The target is a Rid family hydrolase from Arthrobacter zhaoguopingii.

Target sequence: MRASRASCRKEYNIVSPEFGAPARQALRNVGLALGAAGTNLANIVSLTVYLADARDAFEFIDICRELMDENFAPTAILGGIDLVLSGLRIEVQATAVIERP

Starting minibinder: DDDDDDDRWVLIMRVNAKEIKITVIGGDREIDFEARLDRDEDGKLKLKRLIYSNDDGEEEEEDGDFDELRRIIRRFL

Predicted starting complex, target first:
């Protein structure tokens, strides 16, 4: 008994409501970009997070504690954002400081 | 107090499912990198249309990955 799921797209046929996978990927992508710059997630001094749906905020905080540290950087989370590209669930801005030798 | 200028550079990075933007700010320079994120057939992240300004102020555009991005950024740092 599973036949009634086929009509989920009658409103806007928008992306899956699943948040966790794209949020984890966004943070891992931030880590890769920081690594390219010679630093890492531990040196983030500020995070700003833009969520399409504000109701995902607590799940995002839990993911940050898991992937970064329980005492991760000060974070501003803004929900209800019309992200520029349709279908985006999250955008992360990270600020880090690099010391040159 | 100008001798206390540390050699600190600030990175501001914006990442979503489709794009990455990196701003590197240090001294009197601000350098912007922009690329589209894509995955190859093995699932490895690639940088398509990586755009940045070189030392002469001319726009460069290339395809690459995060290893190439690292090499480019290190030239400016």
């Amino acid at each position: 008994m599973r036949a009634s799921r086929a009509s989920c797209r009658k409103e806007y046929n928008i992306v899956s409501p699943e948040f966790g996978a794209p949020a984890r990927q966004a943070l891992r992508n931030v880590g890769l970009a920081l690594g390219a710059a010679g630093t890492n997630l531990a040196n983030i001094v500020s995070l700003t997070v833009y969520l399409a749906d504000a109701r995902d905020a607590f799940e995002f905080i839990d993911i940050c504690r898991e992937l970064m540290d329980e005492n991760f950087a000060p974070t501003a989370i803004l929900g209800g954002i019309d992200l520029v590209l349709s279908g985006l669930r999250i955008e992360v801005q990270a600020t880090a400081v690099i010391e040159r030798p | 107090d100008d001798d206390d200028d540390d050699d600190r550079w600030v990175l501001i990075m914006r990442v979503n499912a489709k794009e990455i933007k990196i701003t590197v700010i240090g001294g009197d320079r601000e350098i912007d990198f922009e690329a589209r994120l894509d995955r190859d057939e093995d699932g490895k992240l690639k940088l398509k249309r990586l755009i940045y300004s070189n030392d002469d102020g001319e726009e460069e555009e290339e395809d690459g990955d995060f290893d190439e991005l690292r090499r480019i950024i290190r030239r400016f740092l």

All structures and outcomes here were computed, not measured, and real binding may differ.

The first variant changed binder Arg8 to Gln and Arg39 to His. Arg8 had formed a salt bridge with target Glu99, and Arg39 a hydrogen bond with target Gln25. In this variant, predicted recognition of the target was poorer than in the starting design, which remained the parent sequence, the best so far. Both polar links vanished, and either loss could have been responsible.

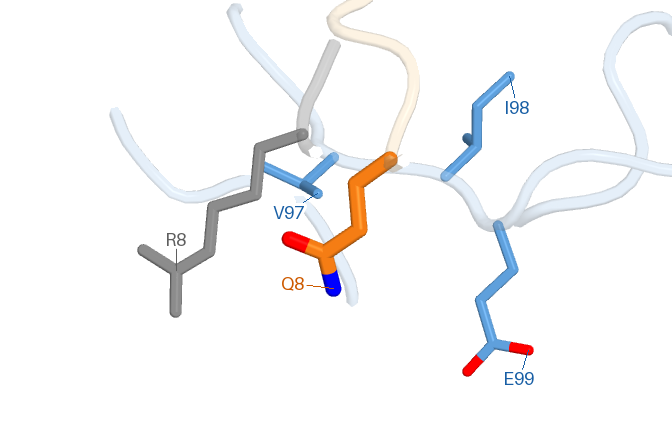
Arg8 to Gln near target Val97 and Glu99, with the old side chain gray, the new one orange and target residues blue. Only one of the repeated predictions is pictured each time, with dashes for its possible hydrogen bonds; a bond that most other predictions lack is treated as absent in the text.

Binder Val10 grazed target Thr95 and Ala96, while Arg14 formed a salt bridge with target Glu91. When Val10 to Thr and Arg14 to Lys were applied, predicted binding went down. Lysine kept the charge but lost the bridge, suggesting that arginine's reach mattered.

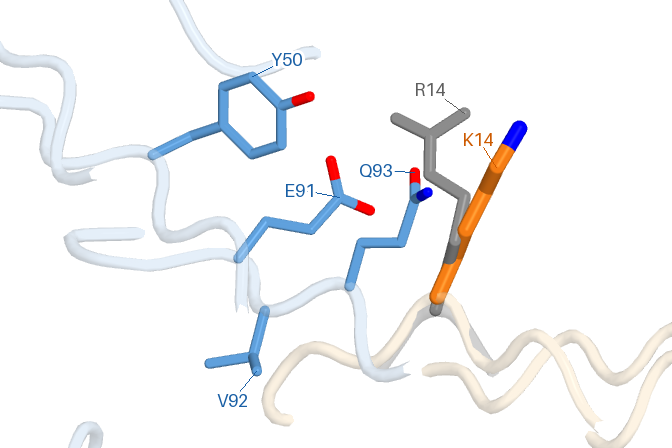
Arg14 to Lys, beside target Glu91 and Gln93.

Next, Trp9 to Met and Met13 to Leu were examined. Trp9 had rested against target Arg100, and Met13 against target Ala33 and Leu34. Modelled binding was enhanced, and this became the parent sequence. Met9 added side-chain contact with target Ile98, and Leu13 settled against target Leu34 and Ala94, so either may have improved the nonpolar fit.

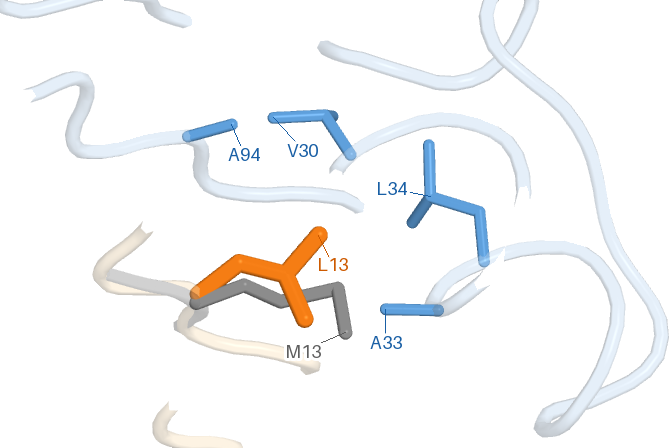
Met13 to Leu, among target Ala33, Leu34 and Ala94.

Asp3 to Glu, Asp7 to Asn, Met9 to Arg and Leu37 to Ile came together. Asp3 had no lasting partner, Asp7 and Met9 both touched target Arg100, and Leu37 met target Asn29. The model suggested that these mutations enhanced recognition, and all were carried forward. Binder Arg8 regained a salt bridge to target Glu99, and Ala17 added a backbone hydrogen bond to target Asn29, perhaps outweighing the like charges of Arg9 and target Arg100.

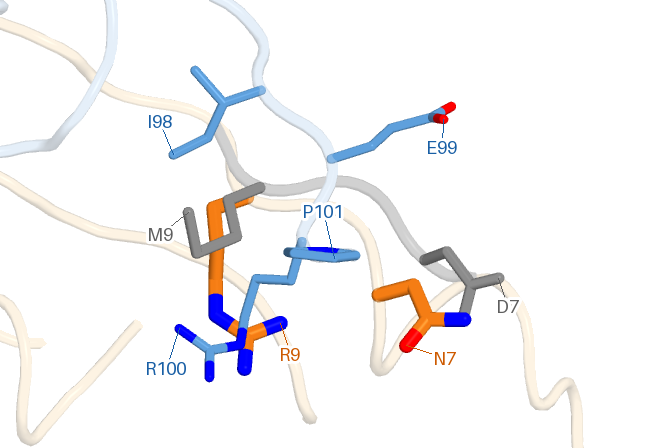
Met9 to Arg and Asp7 to Asn, alongside target Ile98, Glu99 and Arg100.

Binder Ile20 brushed target Asn29, and Phe66 leaned on target Leu32. Changing Ile20 to Asp and Phe66 to Ile was predicted to make binding much weaker. Ile66 lost that contact, and the binder's first strand slipped two residues along its partner strand in the target. The original hydrophobic residues may have helped hold the alignment.

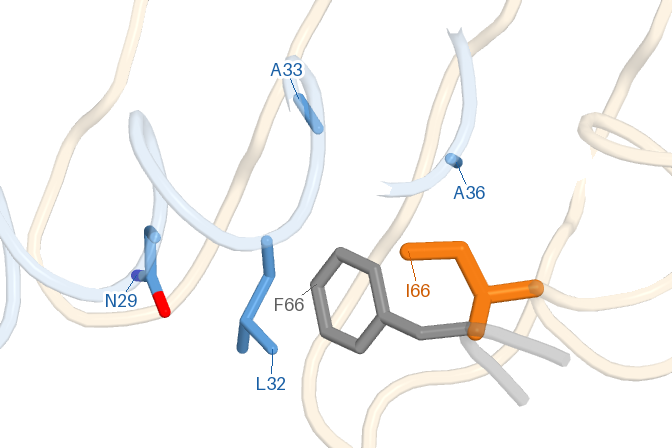
Phe66 to Ile, with target Leu32, Ala33 and Ala36.

Arg9 to Gln was paired with Val15 to Ile. Arg9 had touched target Ile98 and Arg100, while Val15 nestled among target Ala26, Asn29 and Val30. In this variant, computed recognition was far poorer than in the parent sequence. Gln9 lost target Arg100 and Ile15 lost target Ala26, possibly because the site at 15 accommodated extra bulk poorly.

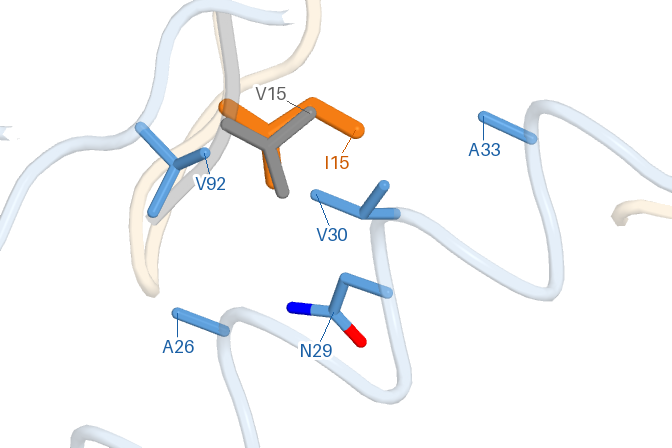
Val15 to Ile, facing target Ala26, Asn29 and Val30.

Binder Arg9 lay against target Ile98 and Arg100, Asn16 against target Leu88 and Glu91, Ile37 against target Asn29, and Leu77 against target Ala37 and Ile98. With Arg9 to Tyr, Asn16 to Leu, Ile37 to Gln and Leu77 to Asp applied, expected binding fell sharply. The binder could not be placed reliably, so contacts offered no explanation.

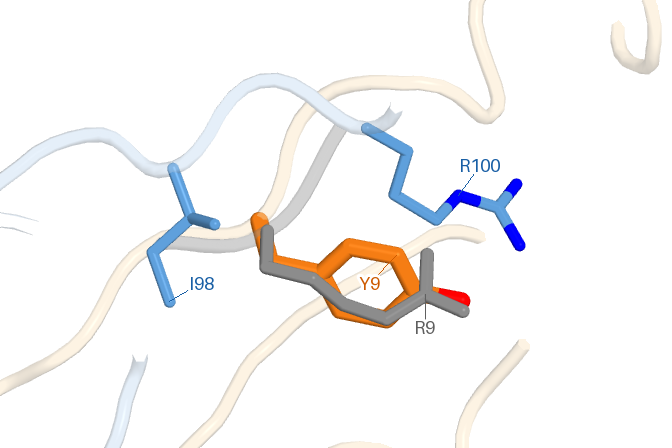
Arg9 to Tyr, with target Ile98 and Arg100.

Arg14 to Asp and Asp65 to Ser were examined next. Arg14 had paired with target Glu91, whereas Asp65 made no stable contact. Predicted binding was diminished. Ser65 stayed out of the interface, but Asp14 put a negative charge beside the target's glutamate, probably turning attraction into repulsion.

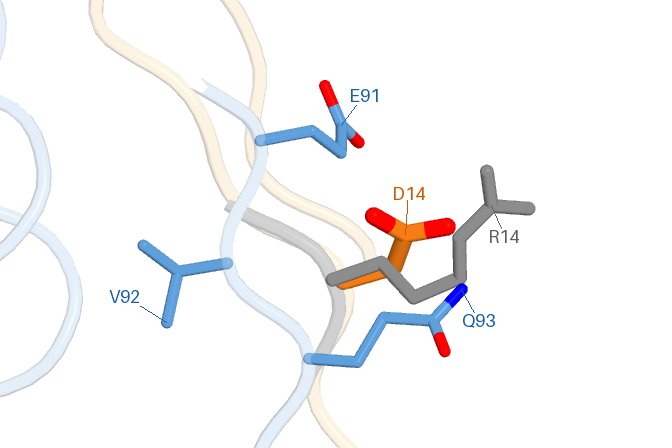
Arg14 to Asp, beside target Glu91 and Gln93.

Another variant combined Arg9 to Trp, Val15 to Asp, Ala17 to Gln and Arg70 to Phe. On the target, the old residues had touched Ile98, Val30, Pro22 and Ala36, respectively, among others. The model suggested that the combination hindered recognition. Asp15 hydrogen-bonded to target Asn29 but left target Val30. Placing a charge in this largely nonpolar site may have cost more than the added contacts of Gln17 and Phe70 returned.

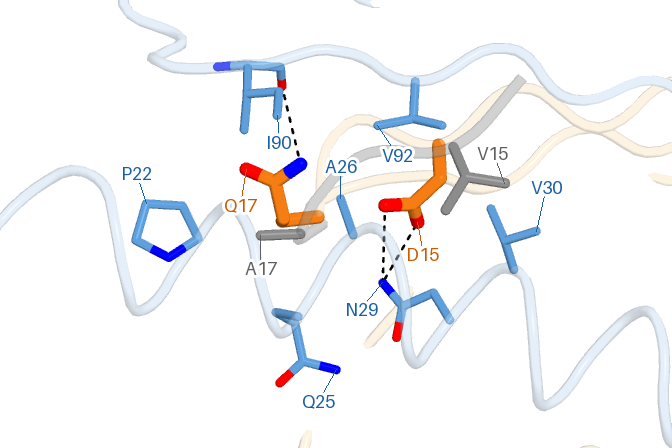
Val15 to Asp and Ala17 to Gln, near target Pro22, Ala26, Asn29 and Val30.

Binder Val10 skimmed the target strand, and Arg39 hydrogen-bonded to target Gln25. The effect of Val10 to Phe with Arg39 to Ser was much weaker predicted binding. Phe10 found little to touch, Ser39 lost the hydrogen bond, and binder Asn7 and Arg8 lost polar links to target Arg100 and Glu99. These losses plausibly added up.

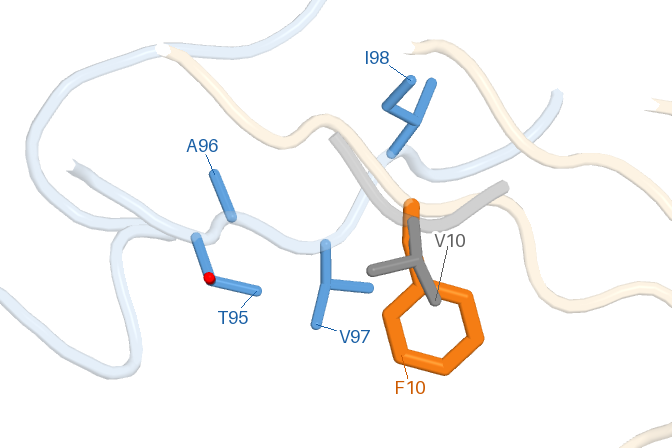
Val10 to Phe, along target Thr95 through Ile98.

Ile12 to Ser and Arg70 to Lys altered residues resting on target Gln93 and Ala36, respectively. In this variant, predicted recognition was about equal to that of the parent sequence, which was retained. Lys70 preserved its contact while Ser12 scarcely reached the target, suggesting that bulk at 12 contributed little.

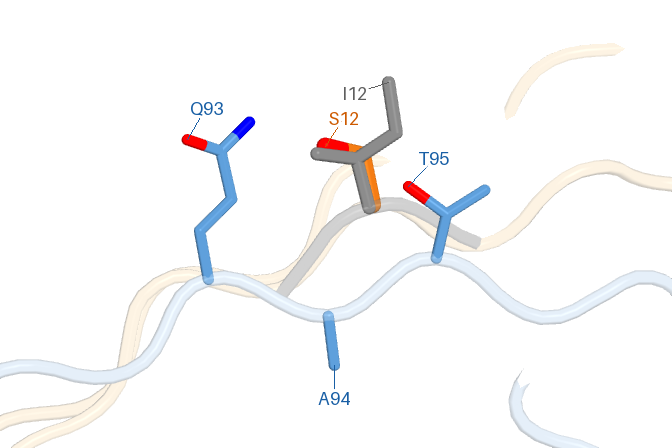
Ile12 to Ser, near target Gln93 and Ala94.

Binder Arg8 engaged target Val97 and Glu99, Ile22 met target Ala33, Arg39 bonded to target Gln25, and Leu45 grazed the same helix. When Arg8 to Val, Ile22 to Phe, Arg39 to Gln and Leu45 to Tyr were applied, modelled binding dropped steeply. The first three positions all disengaged, and the contact between Tyr45 and target Gln25 apparently could not compensate.

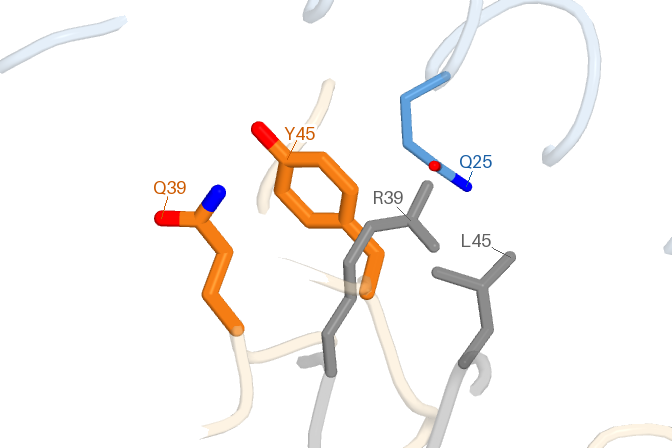
Leu45 to Tyr and Arg39 to Gln near target Gln25, with the old binder overlaid on the new pose.

Asp6 to Thr and Val10 to Met were then examined. Asp6 had no regular partner, and Val10 only brushed the target strand. Computed binding was essentially unaffected, and neither mutation was kept. Met10 lay against target Thr95, a contact that seemed to add little.

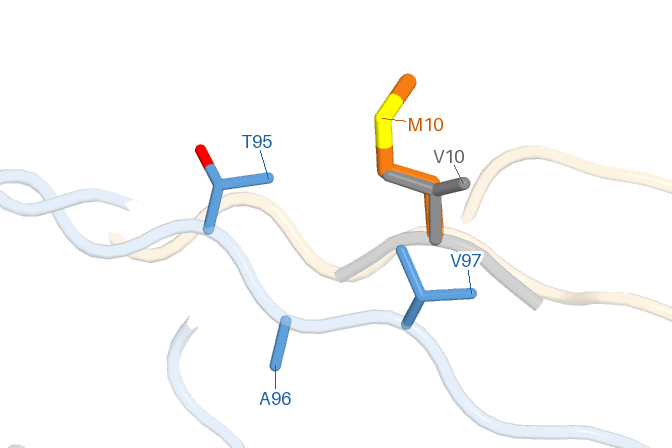
Val10 to Met, along target Thr95, Ala96 and Val97.

Arg14 to Ile and Ile37 to Leu changed the partners of target Glu91 and Asn29, respectively. The model suggested that the pair hindered recognition. Leu37 kept its contact, and Ile14 still touched target Glu91 and Gln93, but nonpolar contact was probably a poor substitute for the salt bridge.

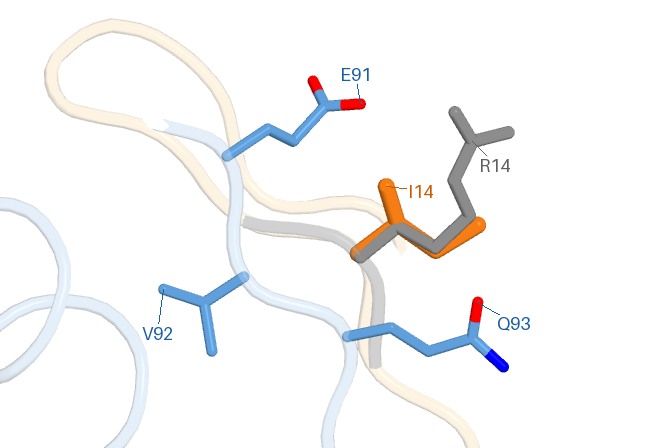
Arg14 to Ile, beside target Glu91 and Gln93.

Val10 to Gln was combined with Leu13 to Gly. Val10 had lightly touched the target strand, while Leu13 sat among target Ala33, Leu34 and Ala94. Predicted binding became neither noticeably stronger nor weaker, and the parent sequence stayed. Gly13 gave up the side-chain contacts but kept its backbone hydrogen bond to target Ala94, and binder Leu11 now reached target Leu34, perhaps making up for the loss.

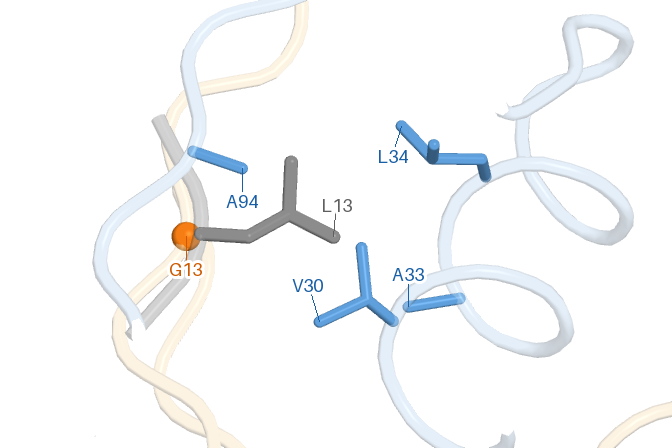
Leu13 to Gly, among target Ala33, Leu34 and Ala94.

At the binder's ends, Asp1 had no persistent contact, while Leu77 sat against target Ala37 and Ile98. In the variant with Asp1 to Ser and Leu77 to Ile, predicted recognition was improved, and this became the parent sequence. Ser1 remained free and Ile77 kept the same partners, leaving the gain largely unexplained, although binder Arg39 no longer lay near the like charge of target Arg28.

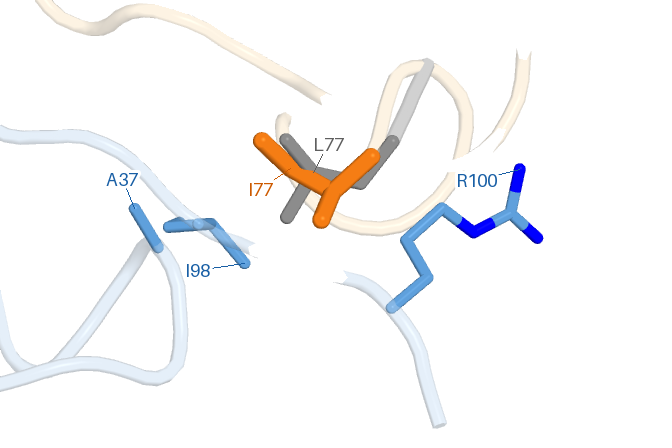
Leu77 to Ile, with target Ala37, Ile98 and Arg100.

Leu11 to Met came with Leu69 to Thr. Leu11 had touched target Ala37 and Ile98, and Leu69 target Ala36. With both applied, modelled binding fell far below that of the parent sequence. Met11 additionally reached target Ala33 and Leu34, but Thr69 lost contact and binder Arg39 lost its bond to target Gln25. The fit against the target helix may have been disturbed.

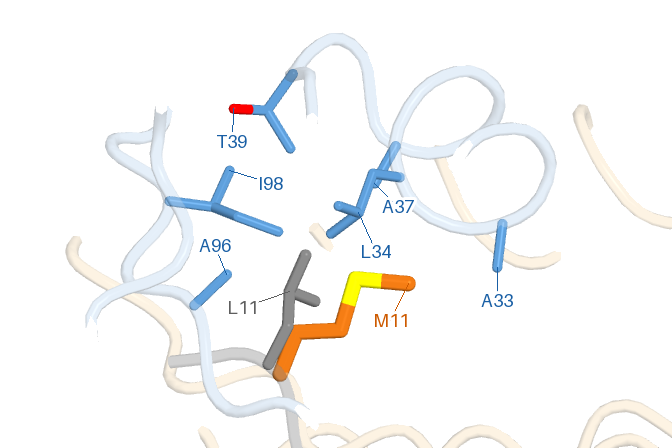
Leu11 to Met, among target Ala33, Leu34, Ala37 and Ile98.

Arg14 to Pro and Ile77 to Asp were examined together. Arg14 had paired with target Glu91, and Ile77 had covered target Ala37 and Ile98. Predicted binding was greatly diminished. Pro14 lost the salt bridge, and Asp77 touched only target Arg100. Both losses may have hurt, and proline generally suits strands poorly.

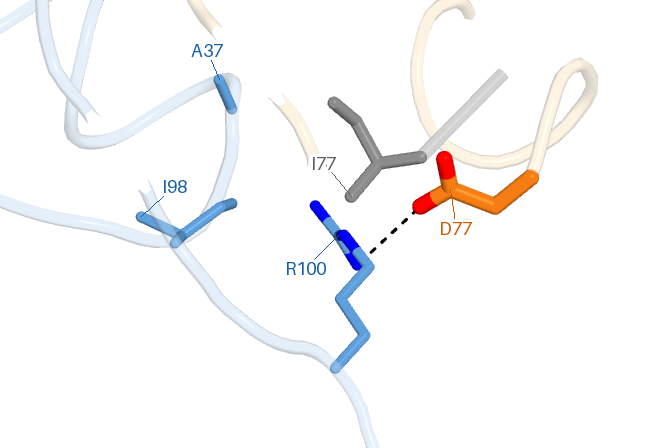
Ile77 to Asp, with target Ala37, Ile98 and Arg100.

The best design overall carried Asp1 to Ser, Asp3 to Glu, Asp7 to Asn, Trp9 to Arg, Met13 to Leu, Leu37 to Ile and Leu77 to Ile. Its predicted binding was far better than that of the starting design, and its interface was modelled with confidence.

Final minibinder: SDEDDDNRRVLILRVNAKEIKITVIGGDREIDFEARIDRDEDGKLKLKRLIYSNDDGEEEEEDGDFDELRRIIRRFI

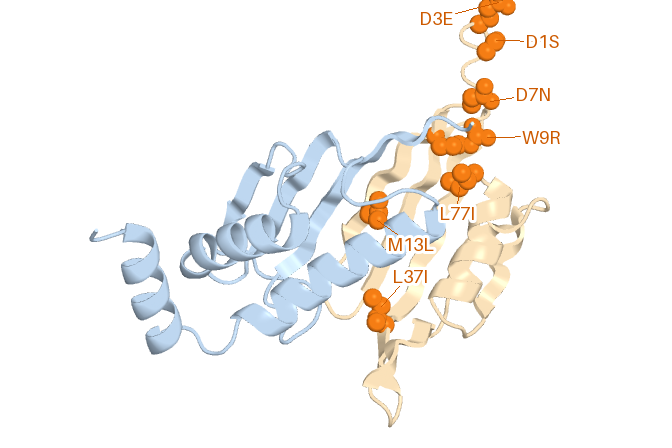
The whole final complex, with the target pale blue, the binder pale orange and the side chains that differ from the start as orange spheres.

The predictions favored a binder whose first strand and the loop before it paired with the target strand from Val92 to Arg100, through backbone hydrogen bonds at binder positions 7, 9, 11, 13 and 15. They favored arginine at 8, 14 and 39, reaching target Glu99, Glu91 and Gln25, respectively. Against the target helix they favored nonpolar side chains: a compact valine at 15, leucine at 11 and 69, phenylalanine at 66, and isoleucine at 77, which also covered target Ile98. Binder positions 12 and 13 appeared to tolerate smaller side chains.

The changes to avoid, by these predictions, were replacing those three arginines, putting aspartate at the nonpolar positions 15, 20 or 77, shrinking the side chains at 66 or 69, and placing proline in the pairing strand. Because every variant carried several mutations, each of these preferences remained an inference.